Side-chain swaps in a minibinder against a thioredoxin family protein

The target is a thioredoxin family protein, of which this sequence may be a single domain: MKLLVFTKKDCPNCPPAKKLAKDLEKDFLVVIYDISEVDSLAEAQFYGVMSTPSLILVDEYDKEIRSWRGTTPSKEEILKYKS

The starting binder was a 94-residue minibinder: DSEEEIKEFLEKVLEIILRKLEKLERTGKDNPEPIQQAMRSFVRVMILAEEAGMEDDPRIRELERRIRRRFVRLRRRRRDDGDRRRRRRRRRSD

The predicted pose of the binder on its target:
């Protein structure tokens, strides 16, 4: 199970999402994408990410389990999916 | 240049789609949601390729053909598996 975190440069709401991603590295495989870079923008297109921050929880088959698009959830809300 | 950057972006999206479809094909898991997600991304990226005048680029066309072939195989496999399960369930309820 992976937590995908989409950010960009000059994103005023992204610092809380980045902090949350770092706090969750011990609980999930966390991948942080900066969509200012083309590789990360390509991943954002695949997951239909249209705003930052966006957090997407996927299984081992890259199936979306849950997403938070344009907002940062609480740590507790994400931890509900661990197990 | 912006044209080269657009081409690189289109190629990278198509490569992501291809890798995810190859993974789904290898695992044999009957899960329609990842296939549908890949299809939506594929439709969007090919529209962008046409708008950018790049749908005829040799690399983009090669990736497109490989992706379309994998969709055909995955849809056939899903349809066949679903039809067998539905027929068995219907026969039992008869």
């Amino acid at each position: 199970m992976k937590l995908l975190v989409f950010t960009k440069k000059d994103c005023p709401n992204c610092p809380p999402a980045k902090k949350l991603a770092k706090d969750l590295e011990k609980d999930f495989l966390v991948v942080i994408y900066d969509i200012s870079e083309v590789d990360s923008l390509a991943e954002a297109q695949f997951y239909g990410v249209m705003s930052t921050p966006s957090l997407i929880l996927v299984d081992e088959y890259d199936k979306e389990i849950r997403s938070w698009r344009g907002t940062t959830p609480s740590k507790e809300e994400i931890l509900k999916y661990k197990s | 240049d912006s044209e080269e950057e657009i081409k690189e972006f289109l190629e990278k999206v198509l490569e992501i789609i291809l890798r995810k479809l190859e993974k789904l094909e290898r695992t044999g898991k009957d899960n329609p949601e990842p296939i549908q997600q890949a299809m939506r991304s594929f439709v969007r990226v090919m529209i962008l390729a046409e708008e950018a005048g790049m749908e005829d680029d040799p690399r983009i066309r090669e990736l497109e053909r490989r992706i379309r072939r994998r969709f055909v195989r995955l849809r056939r496999r899903r349809r066949d598996d679903g039809d067998r399960r539905r027929r068995r369930r219907r026969r039992r309820s008869d």

All structures and binding outcomes here are computer predictions, not measurements.

The first variant, K23Y, was predicted to be very harmful. In the binder's first helix, K23 had donated a hydrogen bond to the backbone of target E60, and with tyrosine there the binder could not be placed reliably on the target. A flexible, positive side chain probably suits this acidic loop better than a bulky ring. The starting design remained the running best.

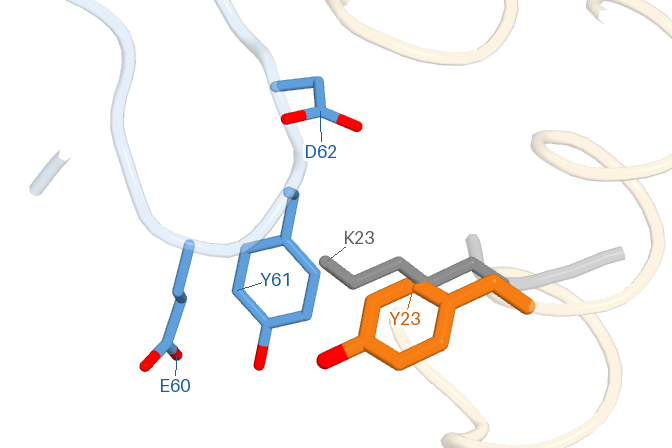
K23Y beside target E60, Y61 and D62, with the old side chain in gray, the new one in orange and target residues in blue. In every panel, a dashed line is a polar contact in that particular model; the discussion ignores those that don't recur across predictions.

I16V, also in the first helix, was predicted to be helpful and became the running best. Valine touched the same target residues as isoleucine: A42, E43 and F46. Around it, binder R19 and K20 gained salt bridges to target E43, while binder F9 lost contact with target A42. The smaller side chain may have let the helix settle where its positive residues could reach the glutamate.

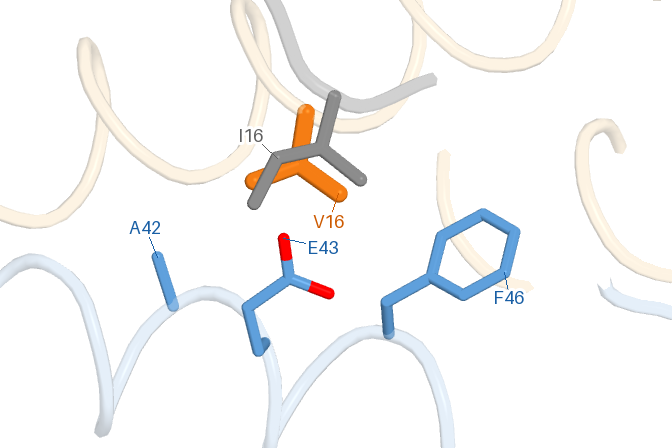
I16V with target A42, E43 and F46.

Swapping K12R was predicted to be harmless, with no gain, and was not kept. Arginine preserved this first-helix position's salt bridge to target D39 and its contact with V38, though it no longer lay against D39. Either positive side chain seemed adequate.

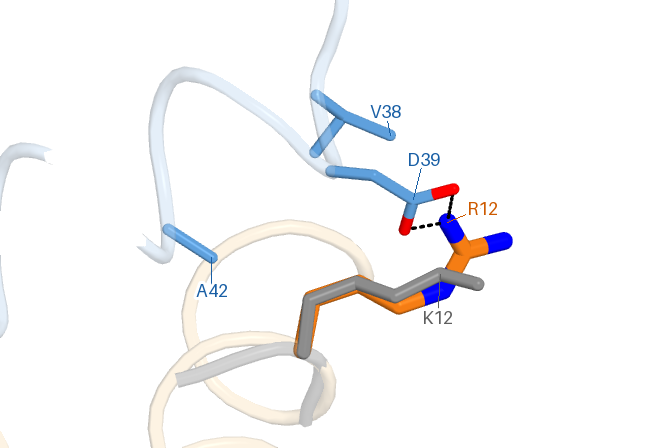
K12R with target V38, D39 and A42.

Q37R, in the second helix, was predicted to be helpful and joined I16V in the running best. Glutamine had rested against target F46. Arginine lay against both F46 and Y47, hydrogen-bonded to the Y47 backbone and formed a salt bridge with target E64. Binder K20 also gained contact with Y47, and binder E33 traded its contact with target K63 for a hydrogen bond to the E64 backbone. Arginine's length and charge apparently outweighed two new pairings of like charges, its own with target R69 and that of E33 with E64.

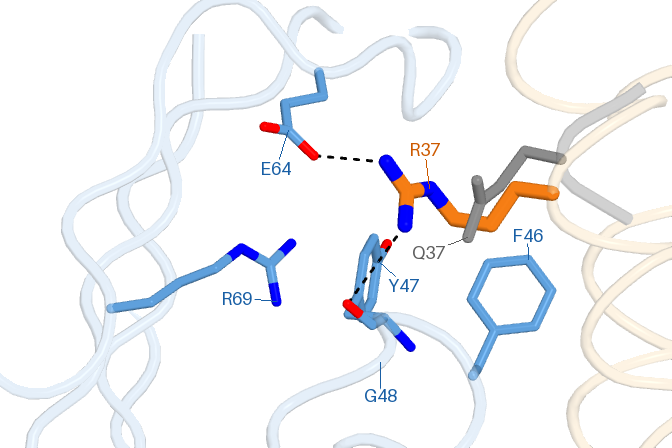
Q37R with target F46, Y47, G48, E64 and R69.

For G28I, in the loop after the first helix, the prediction was neutral, and the running best stood. Neither residue made lasting contact with the target, so the added hydrophobic bulk found no partner there. Binder E33 shifted from the target's E64 backbone back to K63 without evident cost.

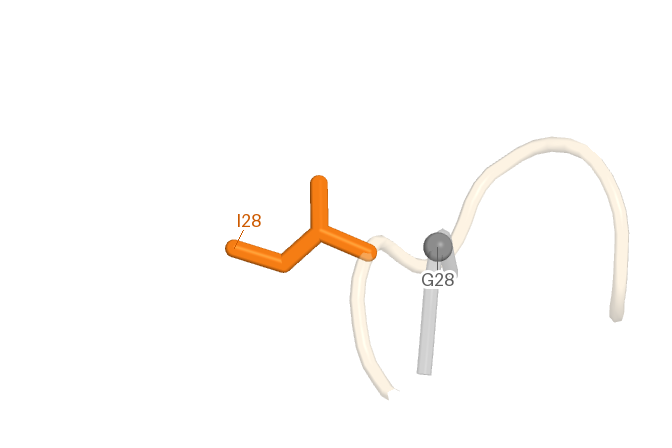
G28I, with no target residue near enough to be drawn.

P34S, early in the second helix, was predicted to be harmless and was left behind. Proline had leaned on target K63, whereas serine only grazed Y61, D62 and K63. Binder N31 picked up contact with K63, perhaps compensating, and binder E33 moved away from target E64.

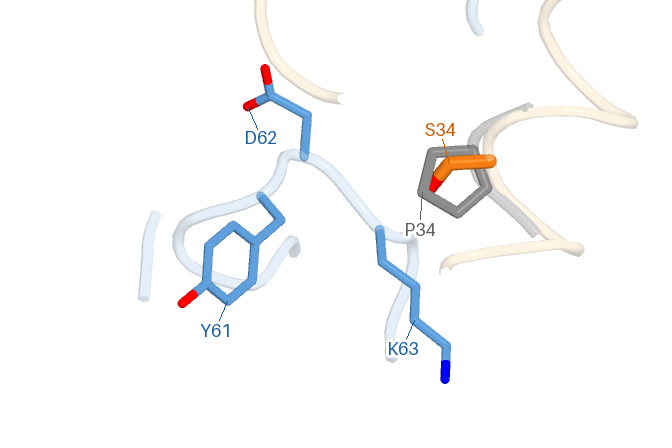
P34S with target Y61, D62 and K63.

The loop swap K29Y made no real difference to predicted binding and was not adopted. Lysine had touched target Y61. Tyrosine kept that contact, reached K63 and hydrogen-bonded to D59, while binder K20, N31 and E33 also gained contacts with this target loop. Why the richer interface brought no benefit was not apparent.

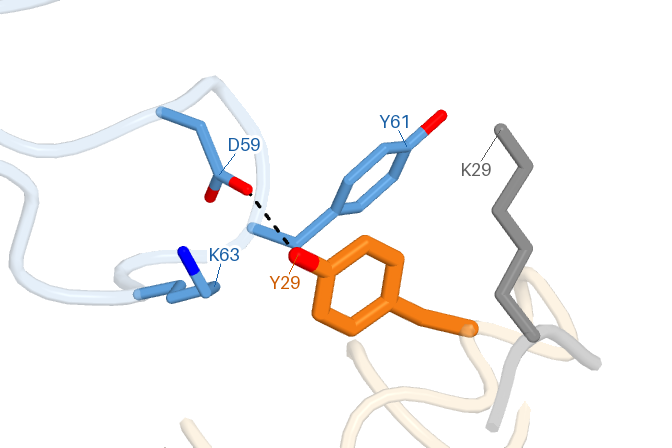
K29Y with target D59, Y61 and K63.

E33S/R37Q/R44D, all in the second helix, was predicted to be harmful and was dropped. Back at glutamine, position 37 touched target F46 and bonded to its backbone but lost Y47 and the E64 salt bridge. S33 lay against target K63 instead of bonding to the E64 backbone. R44 had hydrogen-bonded to the backbone of target Q45, a residue that D44 only brushed. Undoing the helpful Q37R plausibly contributed, although the three swaps could not be separated.

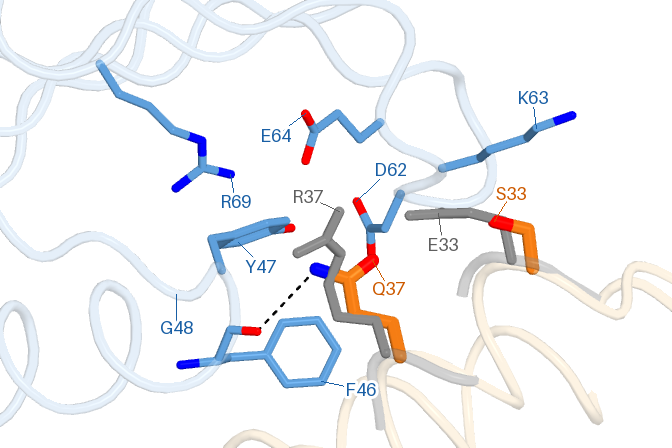
R37Q and E33S with target F46, Y47, G48, D62, K63, E64 and R69.

The variant F9V/R19E/K29L was predicted to be very harmful, leaving the running best unchanged. In the first helix, F9 had covered target V38, L41 and Q45, but valine reached only V38. R19E replaced a salt bridge to target E43 with two neighboring negative charges, while L29 kept the loop's contact with target Y61. Binder I17 also lost target F46, and the hydrogen bonds from binder K20 and E33 to target Y47 and E64 disappeared. Reduced hydrophobic cover and charge repulsion were both plausible causes, with neither tested alone.

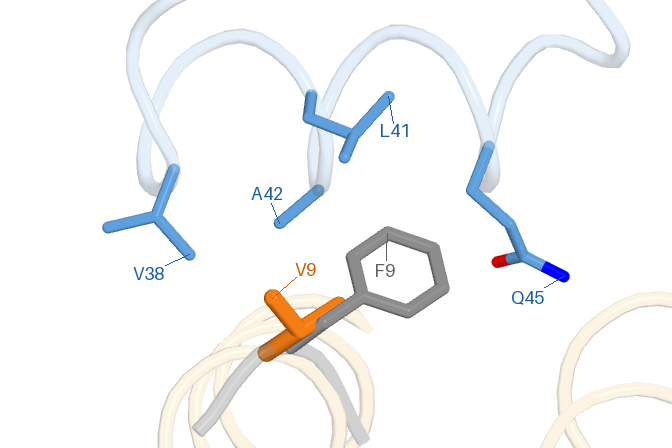
F9V with target V38, L41, A42 and Q45.

N31D, in the loop, was predicted to be neutral and was not carried forward. Asparagine had only skimmed target Y61, whereas aspartate lay against target K63 and formed a salt bridge with it. Binder K20 gained contact with target D62, and binder E33 lost its backbone bond to E64. An exposed salt bridge often yields little because water competes for both charges, which may have applied here.

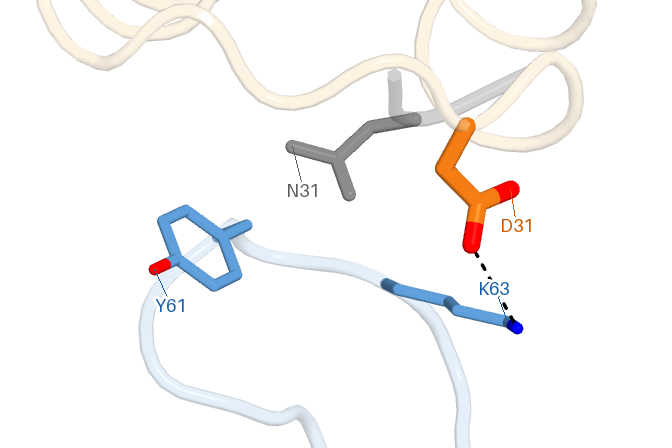
N31D with target Y61 and K63.

With P34D, the prediction was for a very harmful change, and proline stayed. Aspartate still touched target K63, but binder K20 no longer lay against target Y47, and binder E33 withdrew from E64. Since serine had been tolerated, losing proline was an unlikely explanation by itself. A negative charge at this spot, near target D62 and E64, was the likelier problem.

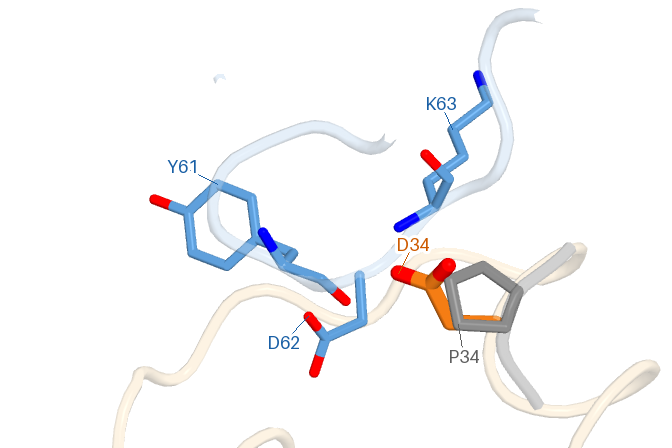
P34D with target Y61, D62 and K63.

E33A was predicted to be harmless, and the running best again held. Alanine made no persistent target contact, removing both the hydrogen bond to the target's E64 backbone and the repulsion from its side chain. Those effects may have cancelled. Elsewhere, binder P34 gained contact with target D62, while binder K23 lost a salt bridge that it had by then formed with that residue.

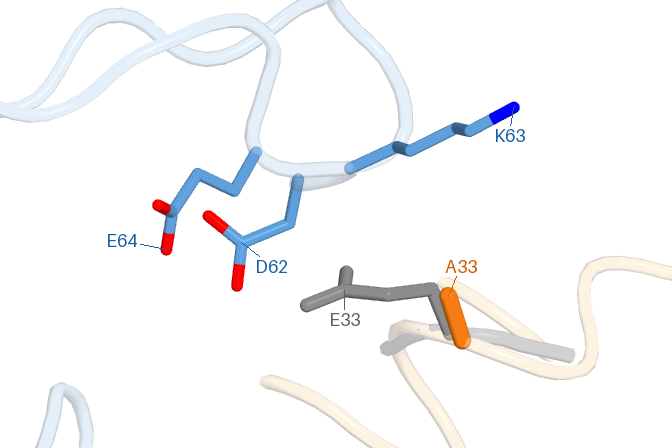
E33A with target D62, K63 and E64.

V13I/K23R/E33M was predicted to be harmful and was discarded. In the first helix, I13 touched target A42 and Q45 as valine had. R23 reproduced lysine's bond to the target's E60 backbone, its salt bridge with D62 and its proximity to the positive K2. M33 exchanged glutamate's hydrogen bond for packing against target K63 and E64. These similar contacts did not explain the decline or identify the swap responsible.

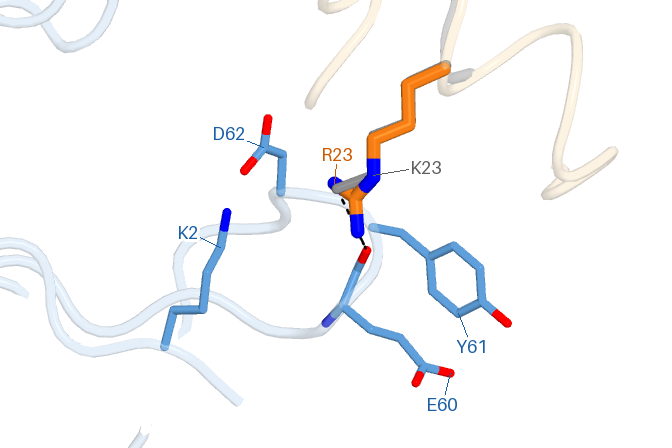
K23R with target K2, E60, Y61 and D62.

N31V/V45I/I67V was predicted to be helpful, and all three swaps entered the running best. In the loop, valine settled against target Y61 and K63, where asparagine had only skimmed Y61, and binder P34 gained contact with target D62. Binder position 45, in the second helix, hardly reached target Q45 with either side chain, and position 67, in the third, had no lasting target contact. Nonpolar packing against the tyrosine ring and lysine stem was the most visible change, but the other swaps could have acted through the binder's fold, so the credit remained shared.

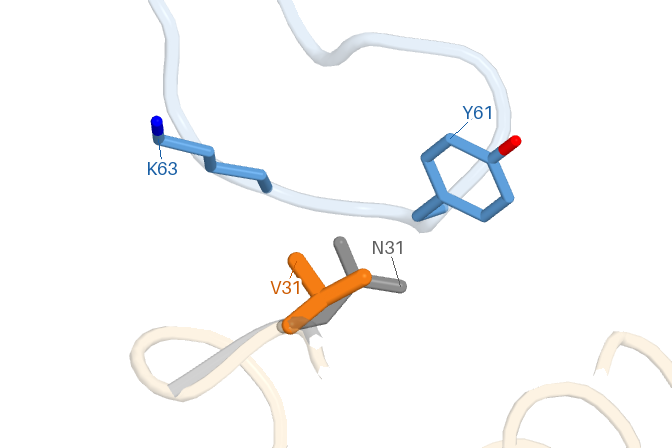
N31V with target Y61 and K63.

E8Q/K12F/K20R, along the first helix, was predicted to be very harmful and was not retained. No dependable binding arrangement emerged, so only the former contacts offered clues. E8 and K12 had touched target V38, and K12 had paired with D39, which phenylalanine cannot do. K20 had bridged to target E43 and D62, lain against F46 and Y47, and hydrogen-bonded to Y47. Arginine kept the charge but may have fitted that crowded site poorly. No single swap could be blamed.

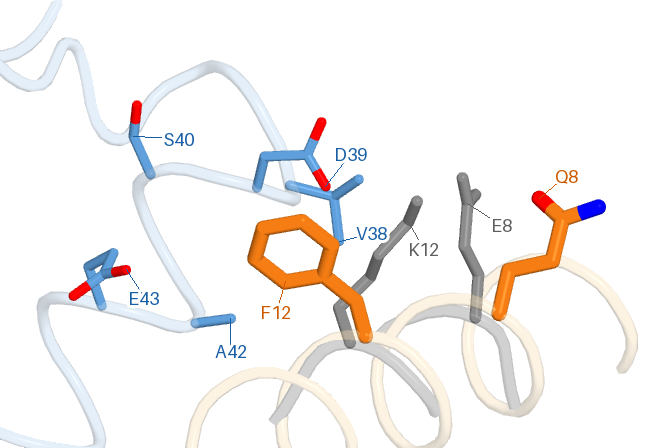
K12F and E8Q, with the variant laid onto the earlier design's pose, beside target V38, D39, S40, A42 and E43.

For T27S/I60V/R69E, the predicted effect was harmless, and the swaps were not taken up. At the end of the first helix, serine preserved threonine's contact with target Y61. Binder positions 60 and 69, in the third helix, made no sustained target contact before or after, which probably explains why even a charge reversal was tolerated.

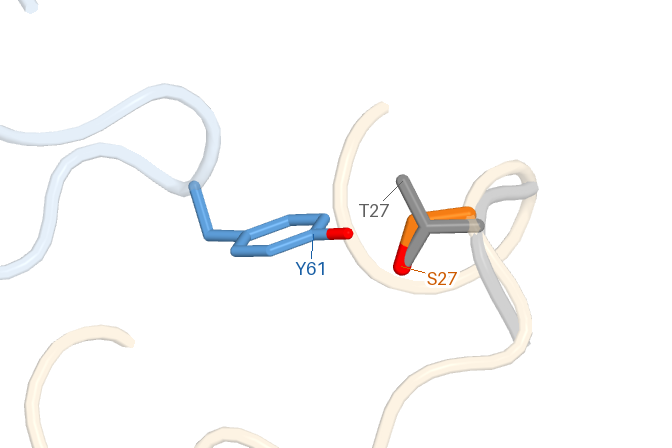
T27S with target Y61.

R37N was predicted to be harmful, so arginine stayed. The short, neutral asparagine only grazed target F46, giving up the contact with Y47, the hydrogen bond to its backbone and the salt bridge to E64. Binder P34 also lost target D62. Together with Q37R, this suggested that the position needs reach and positive charge.

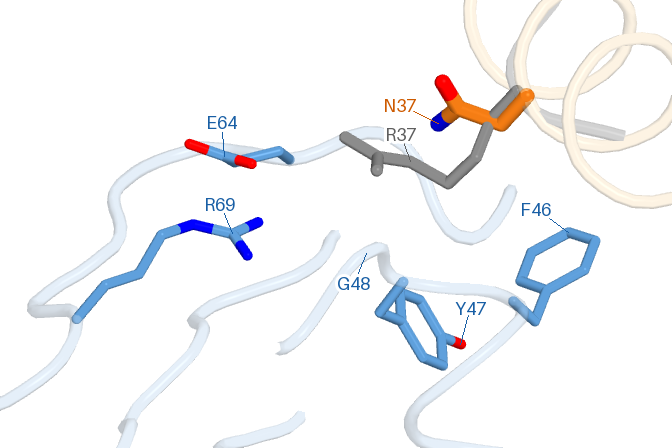
R37N with target F46, Y47, G48, E64 and R69.

The best design overall carried I16V/N31V/Q37R/V45I/I67V and was predicted to bind far better than the start, with a confidently modelled interface. Its sequence was: DSEEEIKEFLEKVLEVILRKLEKLERTGKDVPEPIQRAMRSFVRIMILAEEAGMEDDPRIRELERRVRRRFVRLRRRRRDDGDRRRRRRRRRSD

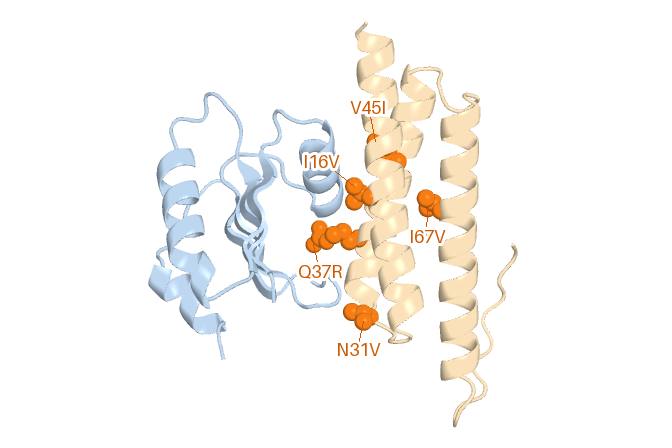
The final complex, with the target in pale blue, the binder in pale orange and side chains that differ from the start as orange spheres.

Against this target, the predictions favor nonpolar cover for the helical surface from V38 to Y47, flanked by positive side chains. Binder F9, V13, V16, I17 and A38 supplied that cover, with valine preferred to isoleucine at 16, and S41 hydrogen-bonded to target Q45. Binder K12, R19, K20 and K23 met the target's acidic D39, E43 and D62, with arginine serving equally well at 12. The best-supported preference was arginine at binder position 37, spanning target F46, Y47 and E64. Valine at 31 fitted against target Y61 and K63, though its benefit was seen only in combination.

The predictions argue against tyrosine at binder position 23, aspartate at 34 and shorter neutral residues at 37. On the weaker evidence of combined swaps, they also discourage shrinking F9, making 19 acidic, removing the charge at 12 or replacing K20. Binder positions 27, 28, 29 and 33 tolerated some change, but extra contacts with the target's D59–E64 loop did not reliably improve predicted binding.